# Design review: a minibinder against a stress-response A/B barrel protein

The starting design is a helical minibinder of 94 residues, set against a stress-response A/B barrel domain-containing protein from Actinomycetes.

Target sequence: MIHHLLFFWFRKDASQADVEEVLAGMRSFATIPAVKSLSISENRDFPETSAPFTHAAVLTFDDVVGRNTYLADDLHQAVRRKAMSVLGELRTISVDTGRAAESVARDESRAPDGFSS

Starting design: SDELVRELRRKYPLSDAQVQLLAAKRPNFVRAGVSEDELRRVLERVARNVARGGSPEGAREVARFARRTFPARQPRRAALADAARFLYSLLSRQ

Structure prediction before any mutation:
Amino acid sequence: MIHHLLFFWFRKDASQADVEEVLAGMRSFATIPAVKSLSISENRDFPETSAPFTHAAVLTFDDVVGRNTYLADDLHQAVRRKAMSVLGELRTISVDTGRAAESVARDESRAPDGFSS
Amino acid sequence: SDELVRELRRKYPLSDAQVQLLAAKRPNFVRAGVSEDELRRVLERVARNVARGGSPEGAREVARFARRTFPARQPRRAALADAARFLYSLLSRQ
């Protein structure tokens, strides 16, 4: 199973309408058949030690084919284009939870693939 | 089919770019299993609100209408309402 994690914050000059539009667009990714689950949440970590991201999203896929299908989907591309002008920062991690539980010594670059959205 | 999009073009003053976007984004609802009647009602509300001039209030109204139109049993109901809101915003920028 692939977990694709997004960490982001909004530009200071982003309007409330633009913020709402981007969040609605991201929530709509759950309509994409390859997306098995989606959550988008505000960062609730301690302010003193937290990374500066205000939000995180978690998408799950059966495999890398599903994740790549999502990345190519027209809905994802349309939301990404809008997000480029509204987000101040976006970082992504994509991990395979079926394999990441092994030892570090056996972890090779089999890369379910440091692929960003 | 695209007959719904052609019907909306006849009824509302939509540009060619707006018609192309409606046709391109219609599958987002179909693949989630929205009935033809639900889809027609929601896309008509989107087109109507776009024709009135885009606004944040118009976007929120589209989302509320879509959420009420899709049945409570629809497993992607909230995501479909968000998709309708996002489509409204895309069309309003054309």

The structures and the effect of every edit come from computational prediction, and none has been measured.

The binder's helix 5 lies along the target helix that runs from A17 to T31. At its centre, binder F86 reaches between that helix and a second one bearing target L75, A78 and V79. Binder arginines pair with the target's acidic E20 and E21, the loop before helix 5 meets target A30, and helix 2 sits beside target D73 and D74. Each candidate is made from, and compared with, the best design so far, called the reference.

## Helix 5 and the loop before it

The first candidate combines R31H, R76W and F86W. In the reference, R31 rests on target I32 and P33 and forms a salt bridge with D73, R76 hydrogen-bonds to the backbone of target A30, and F86 contacts target E21, G25, L75, A78 and V79. The candidate underperforms in silico by a wide margin. No reliable pose emerges, so the loss could reflect missing arginine contacts, oversized tryptophans or both.

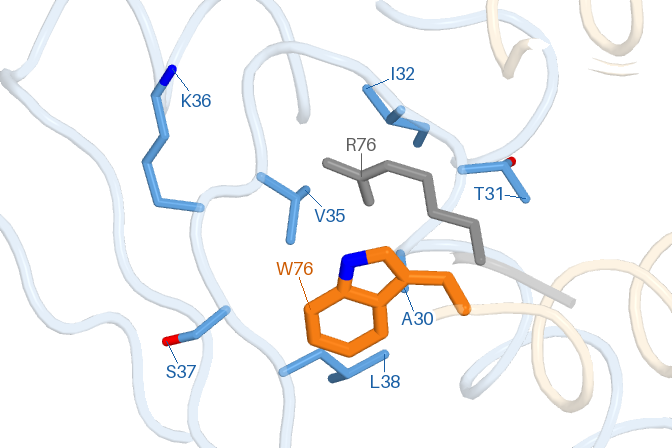
R76W overlaid on the reference pose near target A30, I32 and V35, with the old side chain gray, the new one orange and target residues blue. In every panel, a dashed line is a polar contact in that particular model; a bond that most other predictions lack is treated as absent in the text.

P75E replaces a loop proline that has no steady contact with the target. This single edit heavily underperforms the reference, and the binder's placement becomes uncertain. The contacts do not explain the result.

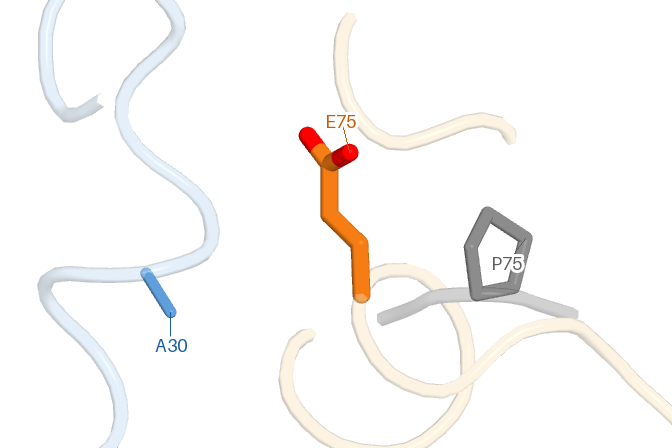
P75E overlaid on the reference pose, with target A30.

D82S changes a helix 5 aspartate that lies against target A24, R27 and S28 and forms a salt bridge with R27. In silico, it underperforms badly, leaving no dependable pose. Serine is shorter and uncharged, so it probably gives up both packing and attraction to the arginine.

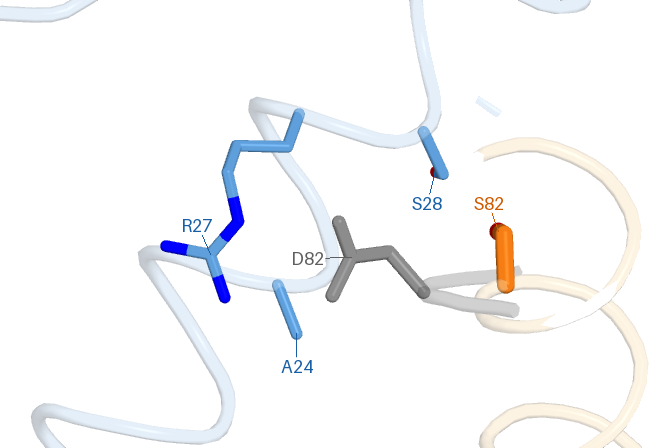
D82S on the reference pose, facing target A24, R27 and S28.

A79Q puts glutamine in place of the alanine that touches target A30. The candidate falls far below the reference and cannot be placed with confidence. A likely reason is that the helix passes too close to the target here for a longer, polar side chain.

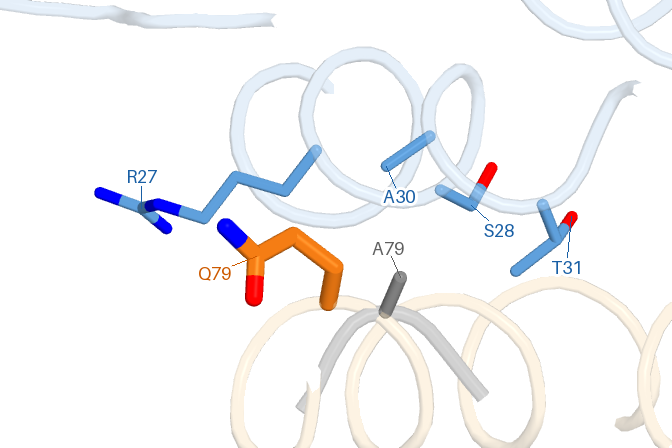
A79Q beside target R27, S28, A30 and T31.

R60E, D82L and F86L come together, altering the salt bridge to target E20, the salt bridge to target R27 and the ring between the target helices, respectively. They underperform by a large margin, with no trustworthy pose. Glutamate could repel E20, and the leucines supply neither a charge nor a broad aromatic face, but these effects cannot be separated.

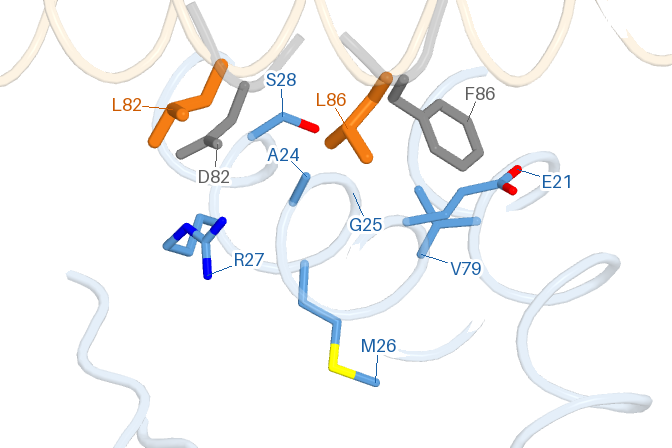
F86L and D82L superposed on the reference, near target G25, R27 and V79.

Another candidate carries A79R, D82F and S89F. The old residues touch target A30, the A24/R27/S28 patch and E21, in that order. It strongly underperforms in silico, and its docking is unresolved. Positions 79 and 82 have each proved sensitive alone, so the result says little about position 89.

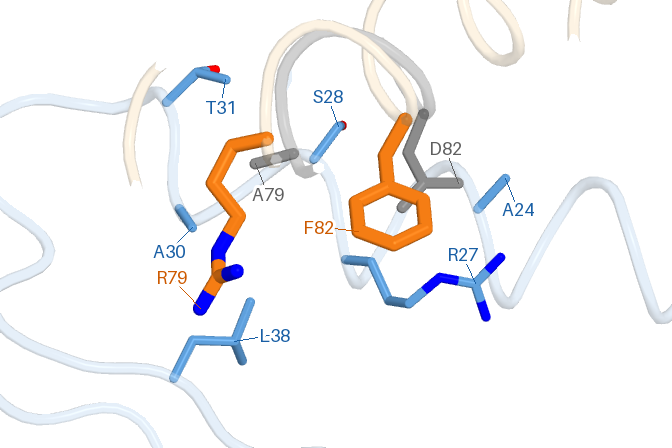
D82F and A79R on the reference pose, near target R27, S28 and A30.

D82W, F86Y and R93W place large aromatics along helix 5. They replace the partner of target R27, the central phenylalanine, and an arginine that pairs with target E21 while lying near the like-charged target K82. The reference far outperforms this candidate, which finds no convincing pose. Lost charge pairs may contribute, as may a tyrosine hydroxyl pushed into a largely nonpolar site.

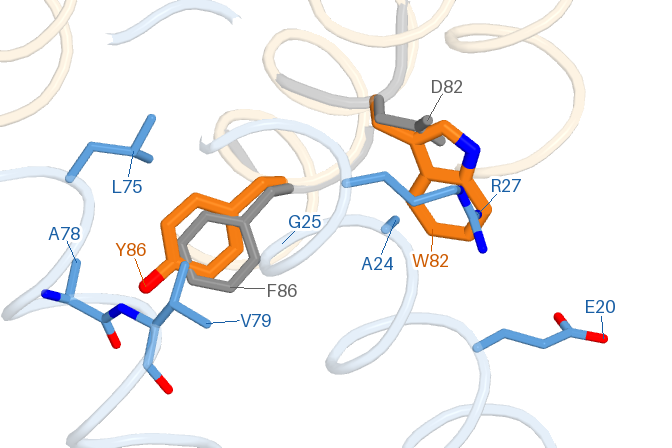
D82W and F86Y overlaid on the reference, with target A24, R27, L75 and V79.

## The charged residues around the core

R60Q, R76M and R93Y remove the arginines that meet target E20, the A30 backbone and E21, respectively. The result is a severe underperformance in silico, without a settled pose. The replacements are all neutral, which plausibly weakens the match to the acidic patch, and methionine's side chain cannot donate a hydrogen bond.

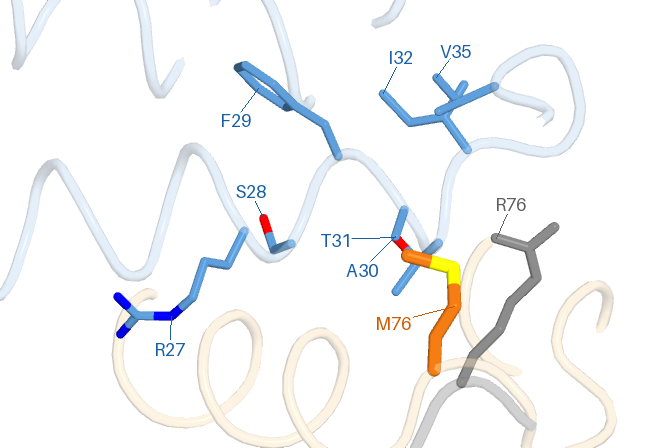
R76M on the reference pose, beside target A30, T31, I32 and V35.

R60E, D82F and S89F change residues that face target E20, R27 and E21. This combination greatly underperforms, and no reliable contacts can be read from it. Reversing a charge beside E20 and putting a ring in the aspartate's place are both plausible causes, though neither is isolated here.

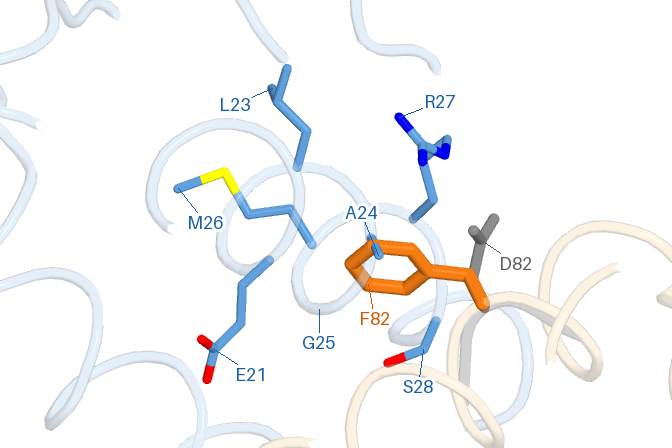
D82F superposed on the reference, against target A24, R27 and S28.

Next come K25M, L80D and L90I. Binder K25 hydrogen-bonds to the backbone of target D74, L80 leans on target T31, and L90 only grazes target A78. The candidate trails the reference by a long way, with its position undetermined. Aspartate may be costly where leucine provided nonpolar packing, and methionine cannot keep the lysine's hydrogen bond.

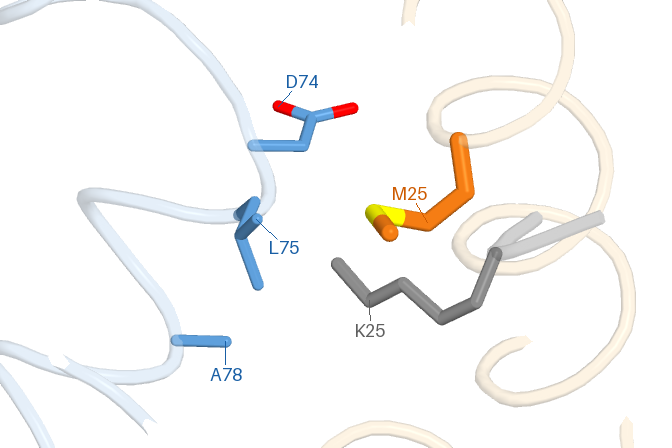
K25M near target D74, L75 and A78.

R31K, R85K and S89D alter the partner of target D73, an arginine that pairs with target E20 and covers A24, and the serine against target E21. In silico the set underperforms sharply and yields no credible pose. Lysine keeps the charge but lacks arginine's reach and flat hydrogen-bonding group, while aspartate probably clashes electrostatically with E20 and E21. The starting design remains the reference.

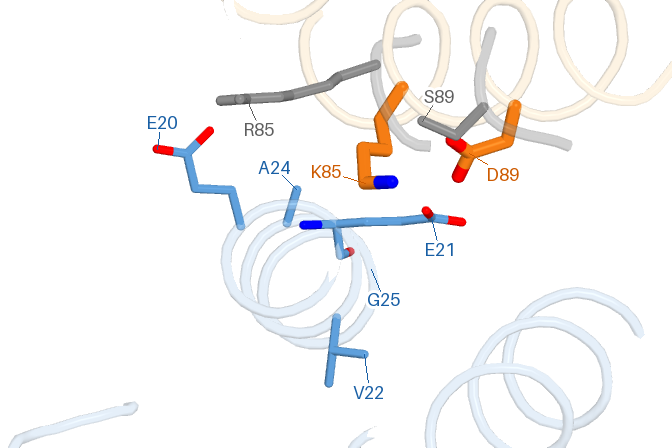
R85K and S89D on the reference pose, near target E20, E21 and A24.

## The face along the target helix from A17 to T31

L21I, S55T and S89F change two binder residues with no steady target contact, along with the serine that touches target E21. This candidate outperforms the reference in silico by a wide margin. F89 spreads across target A17, E20 and E21, while binder I21 and T55 still make no lasting contact. Elsewhere, binder K25 gains a salt bridge with target D74, and binder R76 gains packing against target T31.

The ring is the likeliest contributor, since an alanine and the methylene groups of glutamates offer nonpolar surface even within an acidic patch. It is not tested alone, however. Both earlier candidates with S89F also carried D82F, which may have masked a benefit. All three edits are carried into the new reference.

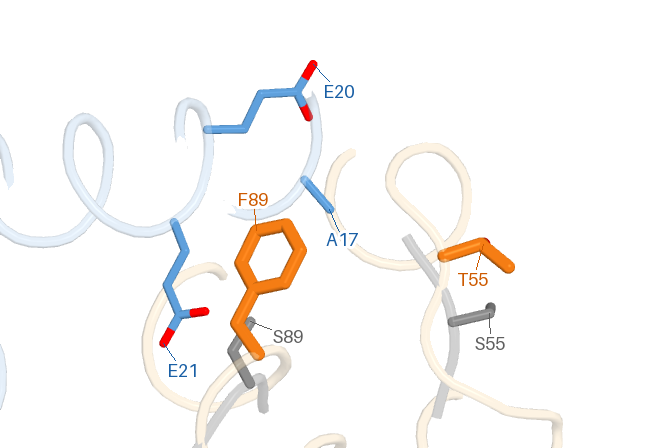
S89F and S55T with target A17, E20 and E21.

R76F, F89K and R93W follow. Binder R76 now hydrogen-bonds to the backbone of target A30 and I32, F89 covers target A17, E20 and E21, and R93 pairs with target E21 and touches K82. The candidate underperforms steeply and loses its defined pose. Phenylalanine cannot supply those hydrogen bonds, and any attraction between lysine and the glutamates seems insufficient to offset the combined losses.

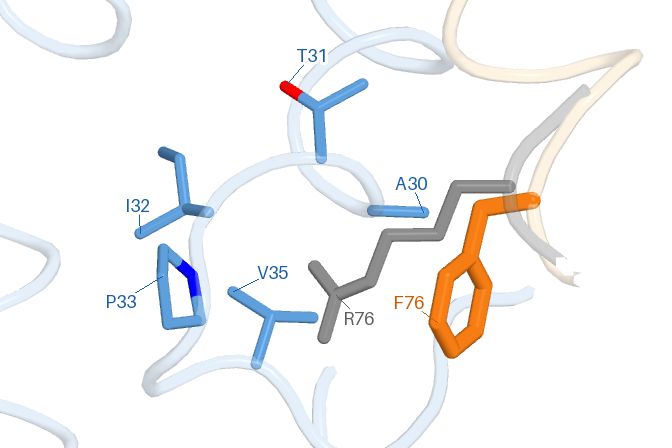
R76F overlaid on the reference pose, by target A30, T31 and I32.

D82F is now made alone, at the aspartate that contacts target A24, R27 and S28. It underperforms by a large margin in silico, with no secure placement. Since both the smaller serine and the larger phenylalanine fare poorly as single edits, the site appears to favor aspartate's compact shape, its charge or both.

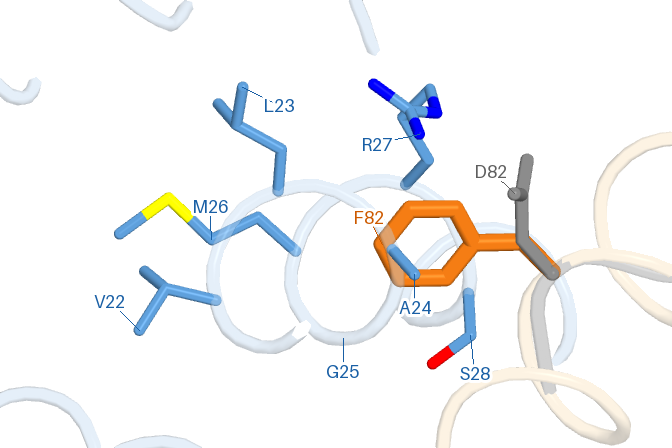
D82F on the reference pose, near target A24, G25, R27 and S28.

F86K exchanges the ring lying among target E21, G25, L75, A78 and V79 for lysine. The reference far outperforms it, and the modelled complex becomes unreliable. Although E21 offers an opposite charge, most of this site is nonpolar, so lysine probably loses packing and pays a price for burying its charge.

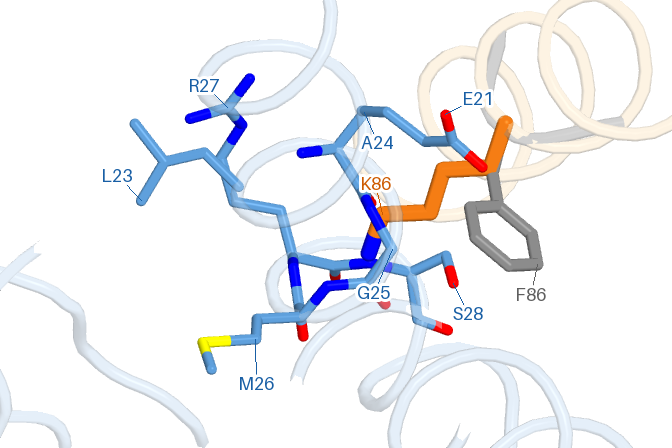
F86K superposed on the reference, near target E21, A24 and G25.

P75E is tried on the current reference, where the proline still has no steady target contact. Here it outperforms the reference in silico and is kept. E75 makes no regular contact either, and binder R76 loses its packing on target T31, so the contacts do not account for the gain. The same edit was strongly unfavorable in the starting design. Perhaps a freer loop helps only once the rest of the interface is better seated.

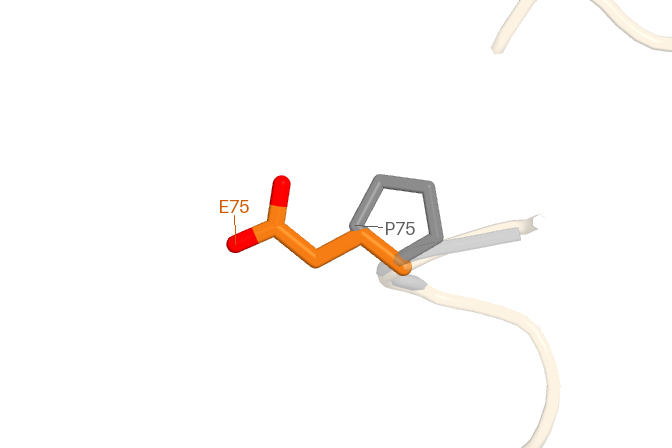
P75E in the binder loop, with no target residue close enough to draw.

## The surface around target L75

K25F, R73S and Q74S are combined. Binder K25 lies against target D74 and forms a salt bridge with it, close to the like-charged target R81, while binder R73 and Q74 have no steady target contact. The candidate substantially underperforms, landing far behind the reference. F25 settles on target L75 and A78, and binder R31 loses its contact with target I32. The new packing may not repay the lost salt bridge, or the serines may unsettle the loop.

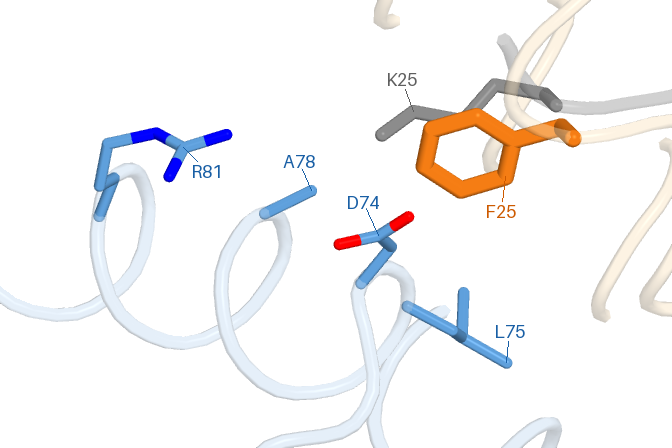
K25F beside target D74, L75, A78 and R81.

K25F is also tried with N28R and L90V. In the reference, K25 pairs with target D74, N28 hydrogen-bonds to the same aspartate, and L90 only brushes target E21. This set outperforms the reference in silico, and all three edits are carried forward. F25 and R28 both rest on target L75, R28 forms a salt bridge with target D73, and V90 remains marginal. Binder P56 regains contact with target A17, while binder R31 gives up target I32, P33 and D73.

R28 thus seems to take over the pairing with D73. It may supply a charge interaction that the previous K25F candidate lacked, although the two also differ at binder positions 73, 74 and 90.

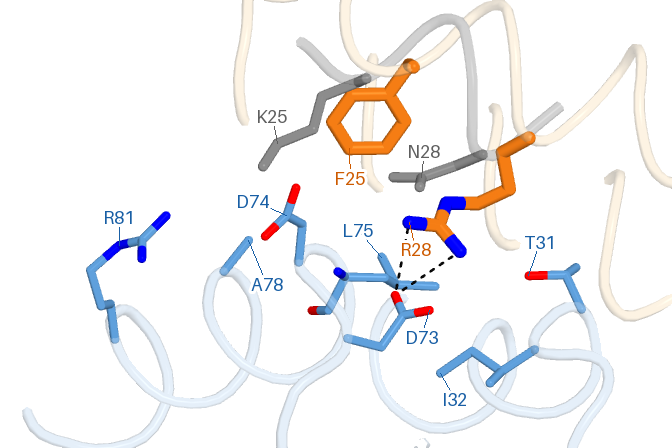
N28R and K25F with target D73, D74, L75 and A78.

L80H, F86R and F89L alter the leucine on target T31, the ring between the target helices, and the ring over target A17, E20 and E21. In silico, the candidate underperforms drastically and has no dependable pose, so it is set aside. Arginine at 86 probably meets the same difficulty as lysine, and the other edits may further reduce nonpolar packing.

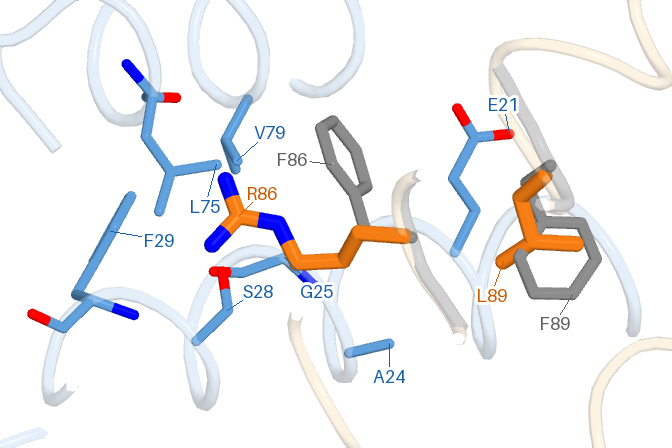
F86R and F89L on the reference pose, near target E21, G25, L75 and V79.

## The interface as a whole

The best design carries L21I, K25F, N28R, S55T, P75E, S89F and L90V. It far outperforms the starting design in silico, and its interface is predicted with confidence.

Final design: SDELVRELRRKYPLSDAQVQILAAFRPRFVRAGVSEDELRRVLERVARNVARGGTPEGAREVARFARRTFPARQERRAALADAARFLYFVLSRQ

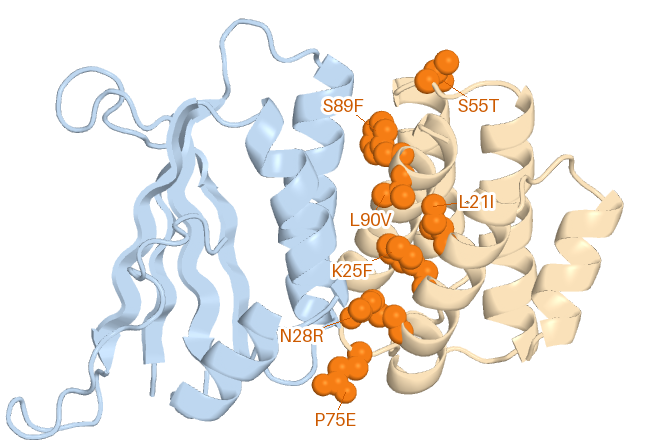
The whole final complex, with the target pale blue, the binder pale orange and side chains that differ from the start as orange spheres.

The predictions favor an aromatic core on binder helix 5, with F86 between the target helices and F89 over target A17, E20 and E21. Beside it, they favor a small A79 against target A30 and a compact, acidic D82 against target A24, R27 and S28, although the salt bridge to R27 is absent from the final model. Nonpolar binder L80 covers target T31.

Around that core, the favored design uses arginines: R60 and R85 for target E20, R93 for target E21, and R76 for the backbone of target A30, I32 and V35. On helix 2, R28 pairs with target D73 and joins F25 on target L75. The support for these positions, and for 80 and 89, comes from combined edits and is less direct.

The predictions disfavor a positive charge at binder position 86, a longer polar side chain at 79, any tested replacement of D82, and combinations that strip away the surrounding arginines. Designs with P75E or K25F fare differently depending on the other edits present, so those two are best judged in the sequence that will carry them.